Reading replacements in a minibinder against ZraR

The target is the transcriptional regulatory protein ZraR from Bacteroidales, possibly just one domain of it.

Target sequence: MILIVDDDNAVRMALSLALERAGFEPLAVGNEAEALDAVRSGRVELVILDMNLTLSTTGRQGVEVLRKIRILQPDVPVIMITAWGTIPLAVETMNYGAADFVTKPWSNADVIAKIKKALARSSEQKARTCNDKTLEEIEADTIREVLRRCGGNLSEASKQLGITRQSLYRRIEKFKL

Starting binder: SEYLRRKIRENSMMVEINYNLFKRVKKSKIDGEIKEKILDSIEPTLMYHFELAMFYQYLLANQ

Here is the predicted structure of the unmutated complex.
């Protein structure tokens, strides 16, 4: 299910038609409260989010909703929709974890291509996260487990890990353990 | 401008009319080949009016 968040009914209907013709299931909402409720349900696989959900043209509302969605469901990709006046801010949202952006008006083919790309990337990332640990992650997990078993006794933990107590202190700080 | 606001409303209404038609045709018992031809004609008409509505919104924001 693909969530559309825009206070403009024409935008919601135009996107809904494009998604239905491409074989996706749209859910269109007009405000932040409804958007967050839909995301909490766990049935949303991608969000298309307008930069301006009110009469304001600053795009601040869209950025705040993006941040909230990323916290609630970090695996759900968000594509931003922007008008001409907010393009620089939409580009900046890529730094806040937006998957892509689209300008109003759009090409239906372009929007569908970006949706498919974002869904493919999300699926690949989930598989990688489940299957792969870095050496750094393995090290941090090992230290954490040994500390737990030793009841926080740093002398005993360092002995079990085969490193100096000073080296253990540095690793605890590095990994914020 | 009252002209720009009126054009936005007119074109947004045409978007809604075509979307409602799309939904009604989709739910209908029309033959699948004919249904797809009708749906294919509705989409560009809706997008034409949507593009006009967005264009007039752009003009209104920049007056």
């Amino acid at each position: 299910m693909i969530l559309i968040v825009d206070d403009d009914n024409a935008v919601r209907m135009a996107l809904s038609l494009a998604l239905e013709r491409a074989g996706f299931e749209p859910l269109a909402v007009g405000n932040e409260a409804e958007a967050l409720d839909a995301v909490r349900s766990g049935r949303v696989e991608l969000v298309i989010l307008d930069m301006n959900l009110t009469l304001s043209t600053t795009g601040r509302q869209g950025v705040e909703v993006l941040r909230k969605i990323r916290i609630l469901q970090p695996d759900v990709p968000v594509i931003m929709i922007t008008a001409w006046g907010t393009i620089p801010l939409a580009v900046e949202t890529m730094n806040y974890g937006a998957a892509d952006f689209v300008t109003k008006p759009w090409s239906n083919a372009d929007v569908i291509a970006k949706i498919k790309k974002a869904l493919a990337r999300s699926s690949e990332q989930k598989a990688r996260t489940c299957n792969d640990k870095t050496l750094e992650e393995i090290e941090a997990d090992t230290i954490r487990e040994v500390l737990r078993r030793c009841g926080g006794n740093l002398s005993e933990a360092s002995k079990q890990l085969g490193i100096t107590r000073q080296s253990l202190y540095r690793r605890i700080e590095k990994f914020k353990l | 401008s009252e002209y720009l606001r009126r054009k936005i409303r007119e074109n947004s209404m045409m978007v809604e009319i075509n979307y409602n038609l799309f939904k009604r045709v989709k739910k209908s018992k029309i033959d699948g080949e004919i249904k797809e031809k009708i749906l294919d004609s509705i989409e560009p008409t809706l997008m034409y009016h949507f593009e006009l509505a967005m264009f007039y919104q752009y003009l209104l924001a920049n007056q």

Nothing here was assayed: every structure and every effect on binding is a model's prediction.

The first design changes binder Phe50 to Arg. This phenylalanine, in the second helix, rests against the target's Ala10, Val11, Ala14, Pro105 and Trp106. Following the replacement, predicted binding is sharply reduced. The model cannot place the binder reliably, probably because a charged group is costly to bury among these nonpolar residues.

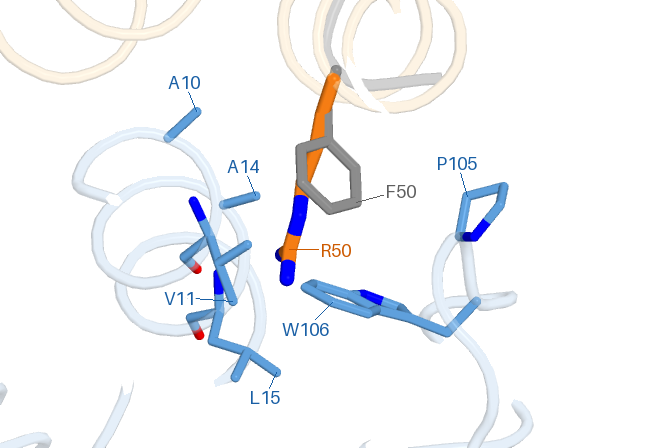
Phe50 to Arg laid onto the earlier pose near target Ala10, Val11, Ala14, Pro105 and Trp106, with the old side chain gray, the new one orange and target residues blue. The close-ups each come from a single predicted structure, whose polar contacts are dashed; the text follows the consensus of the predictions, so the two can differ.

Back on the starting binder, the next design takes Phe50 to Tyr, facing the same nonpolar patch. Put simply, the binder is predicted to stick far less tightly. Again no dependable pose emerges. Tyrosine adds only a hydroxyl, so I infer that the site lacks either room or a hydrogen-bonding partner for it.

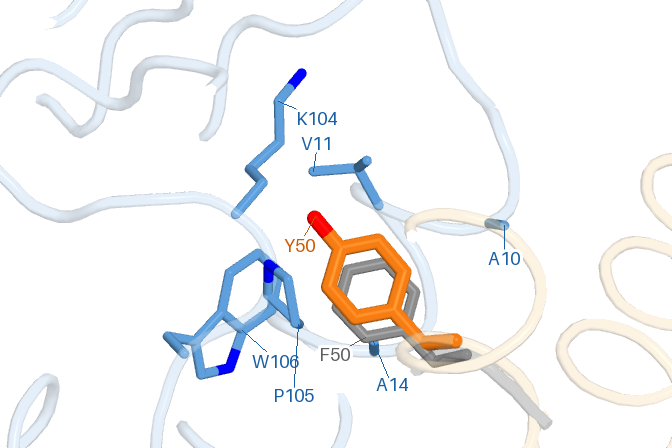
Phe50 to Tyr overlaid on the earlier pose, with target Ala10, Val11, Ala14, Pro105 and Trp106.

Next come Glu36 to Met, Glu43 to Asp and Gln57 to Asn, all in the binder's second helix. Both glutamates form salt bridges with target Arg21, Glu43 also touches Leu17 and hydrogen-bonds to Asn108, and Gln57 hydrogen-bonds to Asp8. Per the model, binding moves steeply downward relative to the running best. Met36 finds no lasting partner, Asp43 keeps only Leu17, and Asn57 just grazes Asp8. Losing a charge and shortening polar side chains plausibly explains this, though the blame can't be divided.

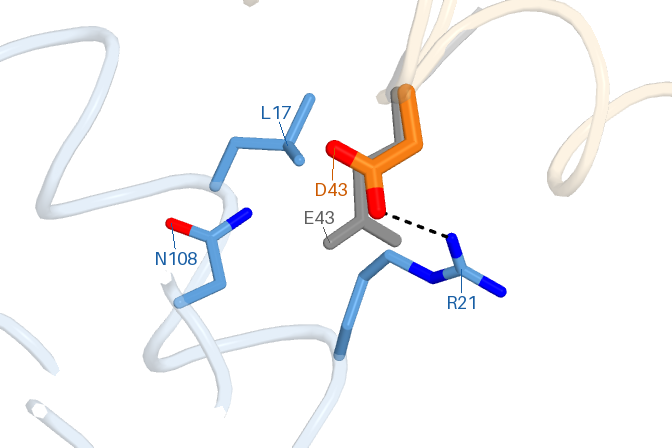
Glu43 to Asp beside target Leu17, Arg21 and Asn108.

Now binder Phe50 goes to Leu, at the patch running from target Ala10 to Trp106. Basically, this pushes predicted binding neither way, and Phe50 stays. Leucine holds Ala10, Val11 and Trp106 while letting go of Ala14 and Pro105. Taken with Arg and Tyr, this suggests the site needs a nonpolar side chain but can do without a ring.

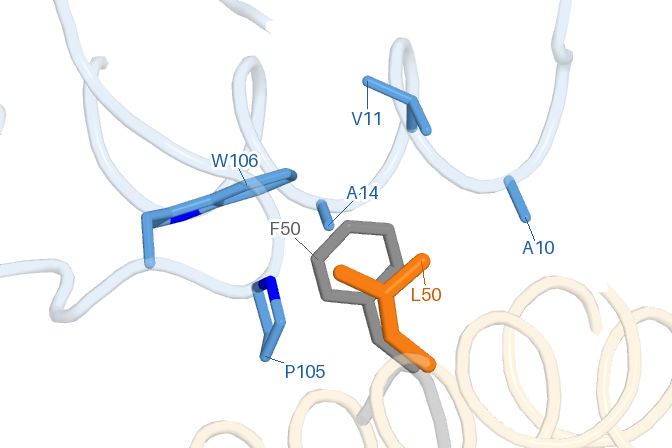
Phe50 to Leu among target Ala10, Val11, Ala14, Pro105 and Trp106.

The following design changes Leu39 to Glu, where the binder's second helix leans on target Arg21. Here's my read of the prediction: probably a gain in affinity, and this becomes the running best. Glu39 still lies against Arg21 and adds a salt bridge and a backbone hydrogen bond, although binder Lys26 loses its salt bridge to target Glu20. Pairing an acid with the arginine is the likely benefit.

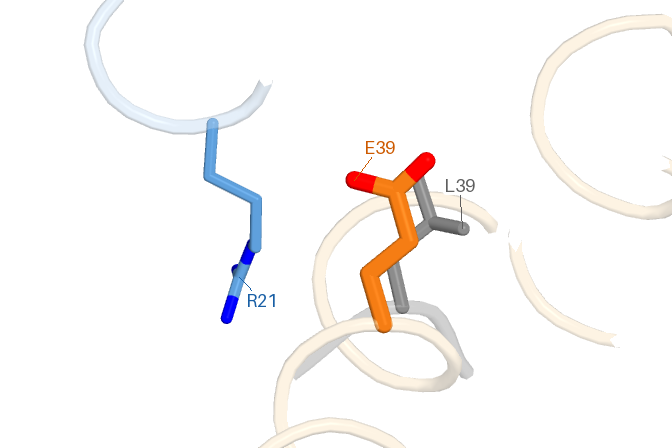
Leu39 to Glu next to target Arg21.

With Glu39 in place, a design combines Tyr19 to Ser, Lys23 to Tyr and Glu36 to Asp. Tyr19, in the binder's first helix, covers target Met13, Ser16 and Leu17 and hydrogen-bonds to Glu20, while Lys23 and Glu36 form salt bridges with Glu20 and Arg21 respectively. The binder bearing these replacements is predicted to engage the target far less tightly than the running best does. Its placement is uncertain. Removing a broad ring and a charge near Glu20 could be responsible, but no replacement is isolated.

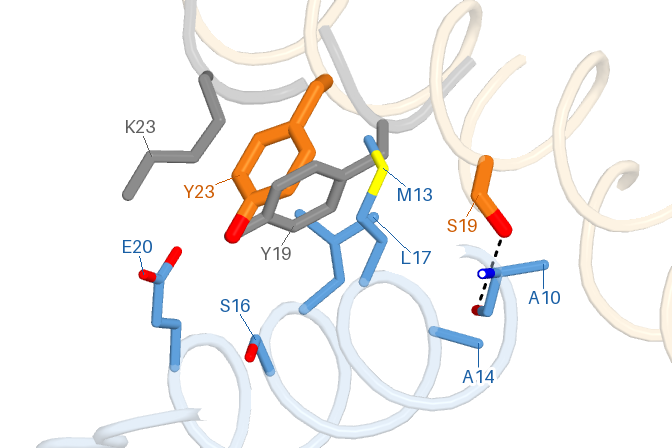
Tyr19 to Ser and Lys23 to Tyr, with target Met13, Ser16, Leu17 and Glu20.

Next is Tyr56 to Phe, at a second-helix binder position with no persistent target contact. Following this replacement, computed binding is essentially unaltered, and it isn't kept. Phe56 also stays clear of the target, so the hydroxyl presumably contributes little to the interface.

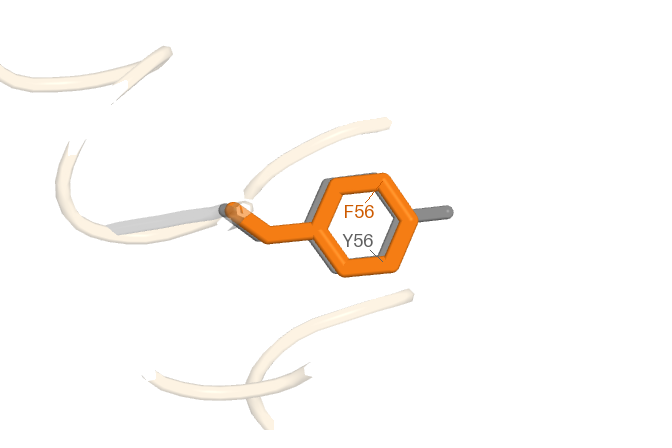
Tyr56 to Phe, with no target residue near enough to draw.

Another design makes Lys26 to His, Pro44 to Gly and Met54 to Leu. In the running best, Lys26 only brushes target Glu20, Pro44 has no regular partner, and Met54 touches Val11, Lys104 and Pro105. Put simply, the set makes this binder stick more tightly in the model, and all three carry forward. His26 skims Glu20 and Arg21, Gly44 stays out of contact, and Leu54 keeps Lys104 and Pro105. Elsewhere, binder Glu36 gains a backbone hydrogen bond to Arg21 and Phe50 leaves Pro105. Removing a proline may relax the second helix, but the contacts don't single out a cause.

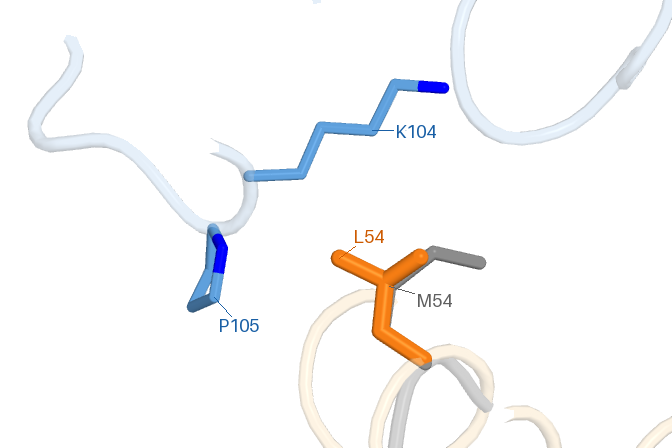
Met54 to Leu near target Lys104 and Pro105, with the old binder laid onto the new pose.

On that background come Leu21 to Arg and Phe50 to Leu. Binder Leu21, in the first helix, makes no sustained target contact, and Phe50 now meets target Ala10, Val11, Ala14 and Trp106. Per the model, binding moves upward, making this the running best. The binder's new Arg21 remains off the interface, and Leu50 keeps all but Ala14. The contacts don't explain the gain. Leu50 alone was neutral earlier, but the background has changed, so neither replacement can claim the credit.

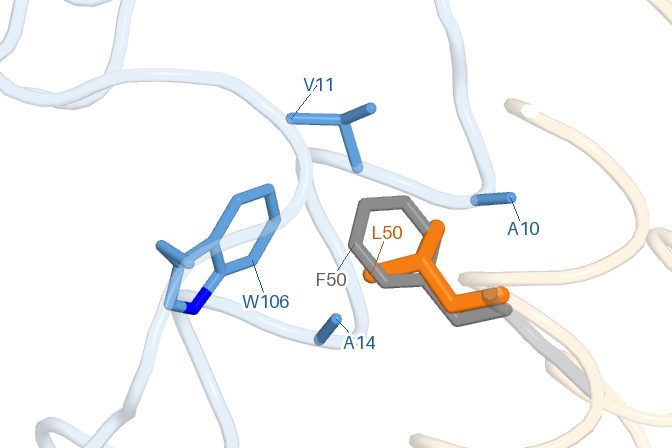
Phe50 to Leu with target Ala10, Val11, Ala14 and Trp106.

The next pair is Glu16 to Tyr and Glu36 to Gln. Binder Glu16 lies against target Met13, and Glu36 has its backbone hydrogen bond with target Arg21. Basically, the pair pushes predicted binding downward. Tyr16 touches Met13 without finding anything new, and Gln36 hardly reaches Arg21. Losing negative charge near the arginine may matter, though the tyrosine could also contribute.

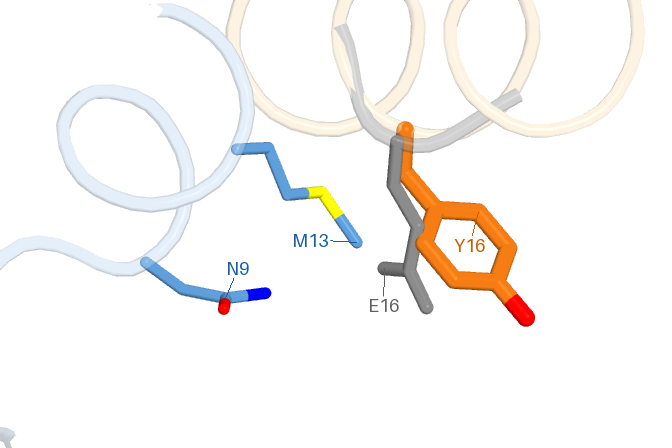
Glu16 to Tyr near target Asn9 and Met13.

Now binder Tyr19 goes to Leu by itself, replacing the ring that spans target Met13, Ser16 and Leu17 and hydrogen-bonds to Glu20. Here's my read on the modelled result: probably a large loss in affinity. Leu19 keeps Met13 and Leu17 but misses Ser16 and Glu20. Binder Phe22 also slips off Glu20, and Glu36 and Glu39 lose some of their hold on target Arg21. The tyrosine's reach and hydroxyl seem to steady this whole region, which hydrophobicity alone does not achieve.

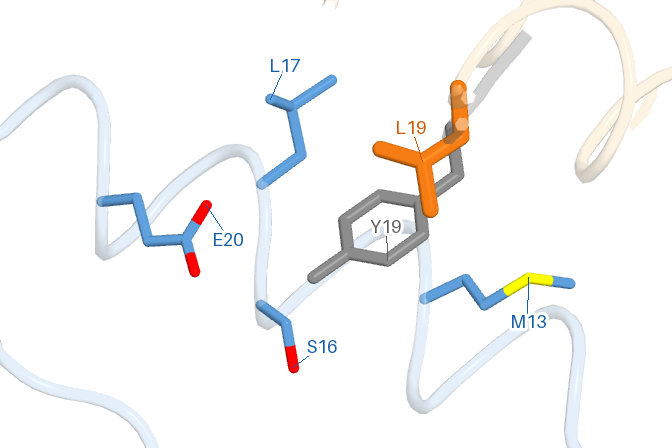
Tyr19 to Leu against target Met13, Ser16, Leu17 and Glu20.

Then come Glu16 to Arg, Tyr19 to Phe and Met47 to Leu. Glu16 touches target Met13, Tyr19 stretches from Met13 to Glu20, and Met47, in the second helix, contacts Trp106 and Asn108. The binder bearing this set is expected to engage the target much less tightly than the running best does. Arg16 and Phe19 touch only Met13, and Leu47 just skims Ala14 and Asn108. The same neighboring contacts to Glu20 and Arg21 vanish as with Leu19, which fits a role for the hydroxyl, although losing Trp106 may hurt too.

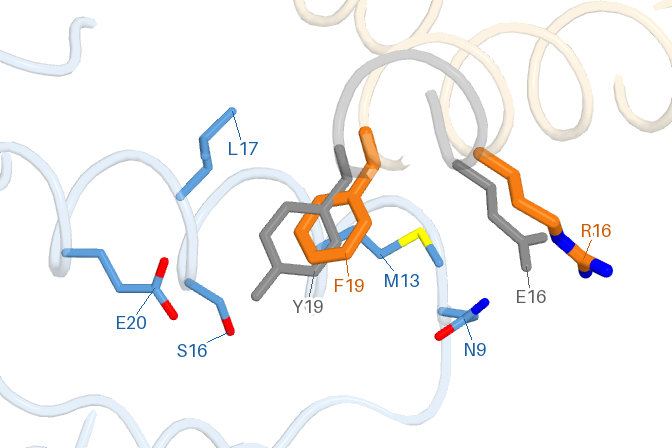
Tyr19 to Phe and Glu16 to Arg, with target Asn9, Met13, Ser16, Leu17 and Glu20.

A further design has Val15 to Leu, Tyr19 to Phe and Glu39 to Pro. Binder Val15 sits on target Ala10, Tyr19 makes its hydrogen bond to Glu20, and Glu39 pairs with Arg21. Following these replacements, predicted binding is greatly reduced. The model settles on no trustworthy complex. The missing hydroxyl, extra bulk beside Ala10 and a proline within a helix are all plausible causes.

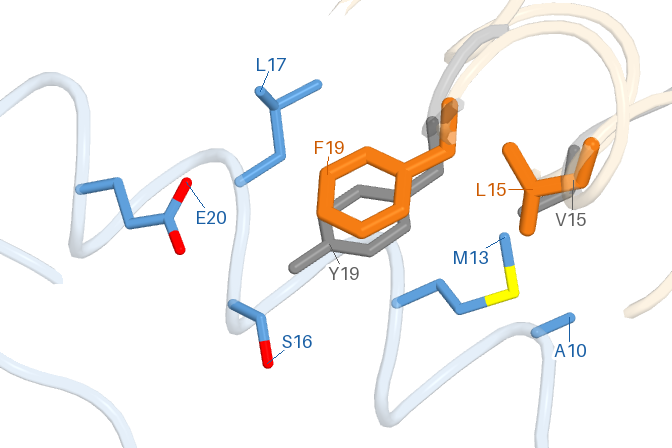
Tyr19 to Phe and Val15 to Leu, with target Ala10, Met13, Ser16, Leu17 and Glu20.

Next are Tyr19 to Gln, Asp40 to Trp and Gln57 to Lys. Tyr19 lies across the target helix carrying Met13 and Glu20, Asp40 forms a salt bridge with target Arg21, and Gln57 hydrogen-bonds to Asp8. Put simply, the model has this binder sticking far less tightly. There is no reliable pose to inspect. Glutamine can hydrogen-bond but lacks tyrosine's flat surface, and tryptophan cannot form a salt bridge, so several losses may add up.

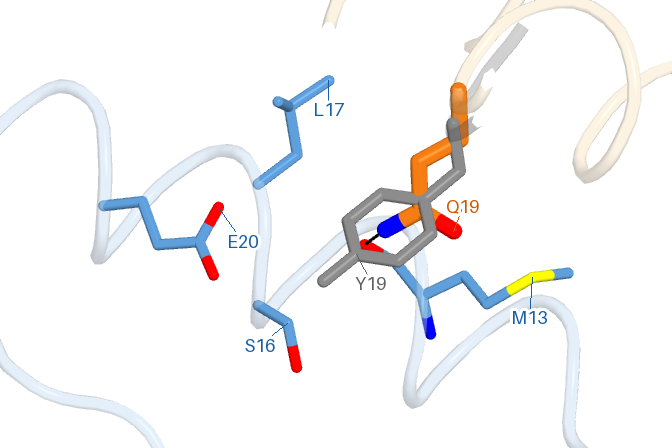
Tyr19 to Gln beside target Met13, Ser16, Leu17 and Glu20.

Binder Leu46 to Tyr changes a second-helix residue that rests on target Ala14. Per the model, binding moves a long way downward. Tyr46 reaches both Ala14 and Leu17, but binder Tyr19 loses Ser16 and its hydrogen bond to Glu20, and Phe22 loses Glu20 as well. The larger ring likely crowds the interface and shifts the first helix, so an added contact here comes at a price.

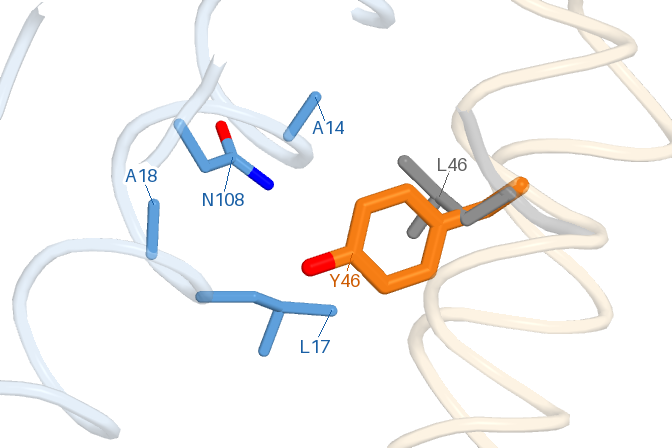
Leu46 to Tyr among target Ala14, Leu17, Ala18 and Asn108.

The following design takes Glu51 to Arg, where the binder's second helix touches target Pro105. Basically, this pushes computed binding nowhere, and Glu51 stays. Arg51 touches Pro105 too, suggesting that the contact uses the side chain's carbon stem and cares little about its charge.

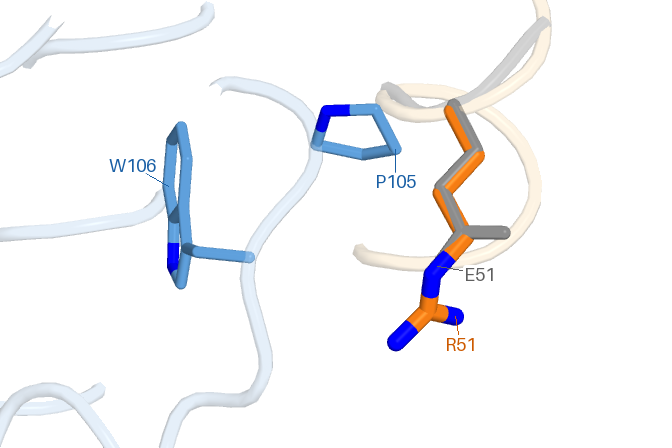
Glu51 to Arg near target Pro105 and Trp106.

Now binder Leu46, over target Ala14, goes to Val. Here's my read of the prediction: probably no real difference, so Leu46 remains. Valine touches Ala14 and Leu17, as tyrosine did, but leaves the first helix's contacts intact. That supports bulk or polarity as the trouble with Tyr46.

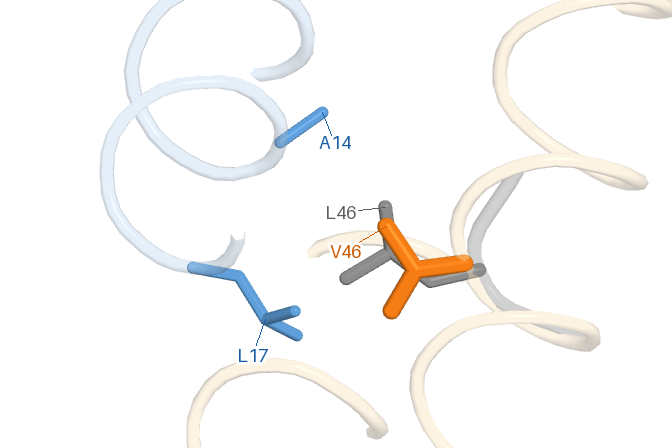
Leu46 to Val with target Ala14 and Leu17.

Binder Glu39 to Leu restores the original residue in place of one that lies against target Arg21 with a salt bridge and a backbone hydrogen bond. The binder bearing it is predicted to engage the target about as tightly as the running best does, and Glu39 is retained. Leu39 keeps only the packing, and Glu36 loses its backbone hydrogen bond. The earlier advantage of Glu39 apparently depends on background, perhaps because Asp40 and Glu43 suffice here to pair with the arginine.

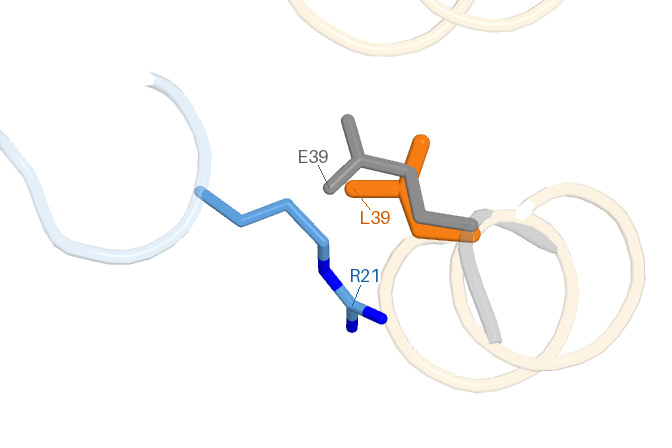
Glu39 to Leu beside target Arg21.

The best design overall carries Leu21 to Arg, Lys26 to His, Leu39 to Glu, Pro44 to Gly, Phe50 to Leu and Met54 to Leu. It is predicted to bind far better than the starting binder, with an interface the model is confident in.

Final binder: SEYLRRKIRENSMMVEINYNRFKRVHKSKIDGEIKEKIEDSIEGTLMYHLELALFYQYLLANQ

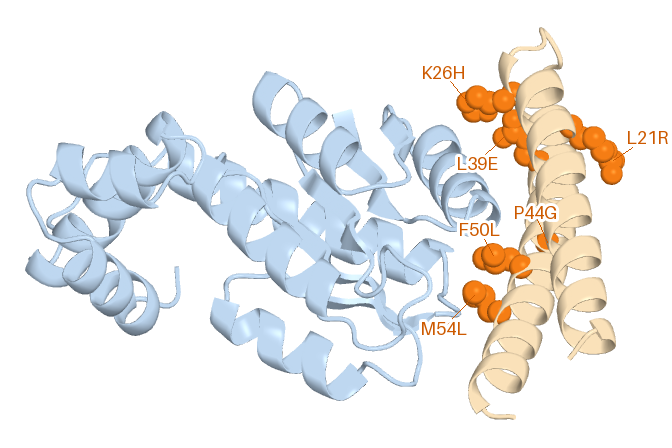
The whole final complex, target pale blue and binder pale orange, with side chains that differ from the start as orange spheres.

For this target, the predictions favor tyrosine at binder position 19, covering target Met13, Ser16 and Leu17 and hydrogen-bonding to Glu20, with Phe22 and Lys23 alongside. Every design that replaces it fares far worse, though only leucine is tried alone. They favor Leu or Phe at binder position 50, against target Ala10, Val11 and Trp106, and a compact aliphatic residue such as Leu or Val at 46, over Ala14.

Around target Arg21, the predictions favor acids at binder positions 36, 39, 40 and 43, although 39 can accept leucine and the others are changed only in combination. Met47 against target Trp106 and Gln57 against Asp8 seem worth keeping, on similarly indirect evidence. Binder positions 51 and 56 tolerate the replacements tried. The things to avoid are a charge or hydroxyl at 50, a bulky ring at 46, and anything that costs Tyr19 its hold on target Glu20.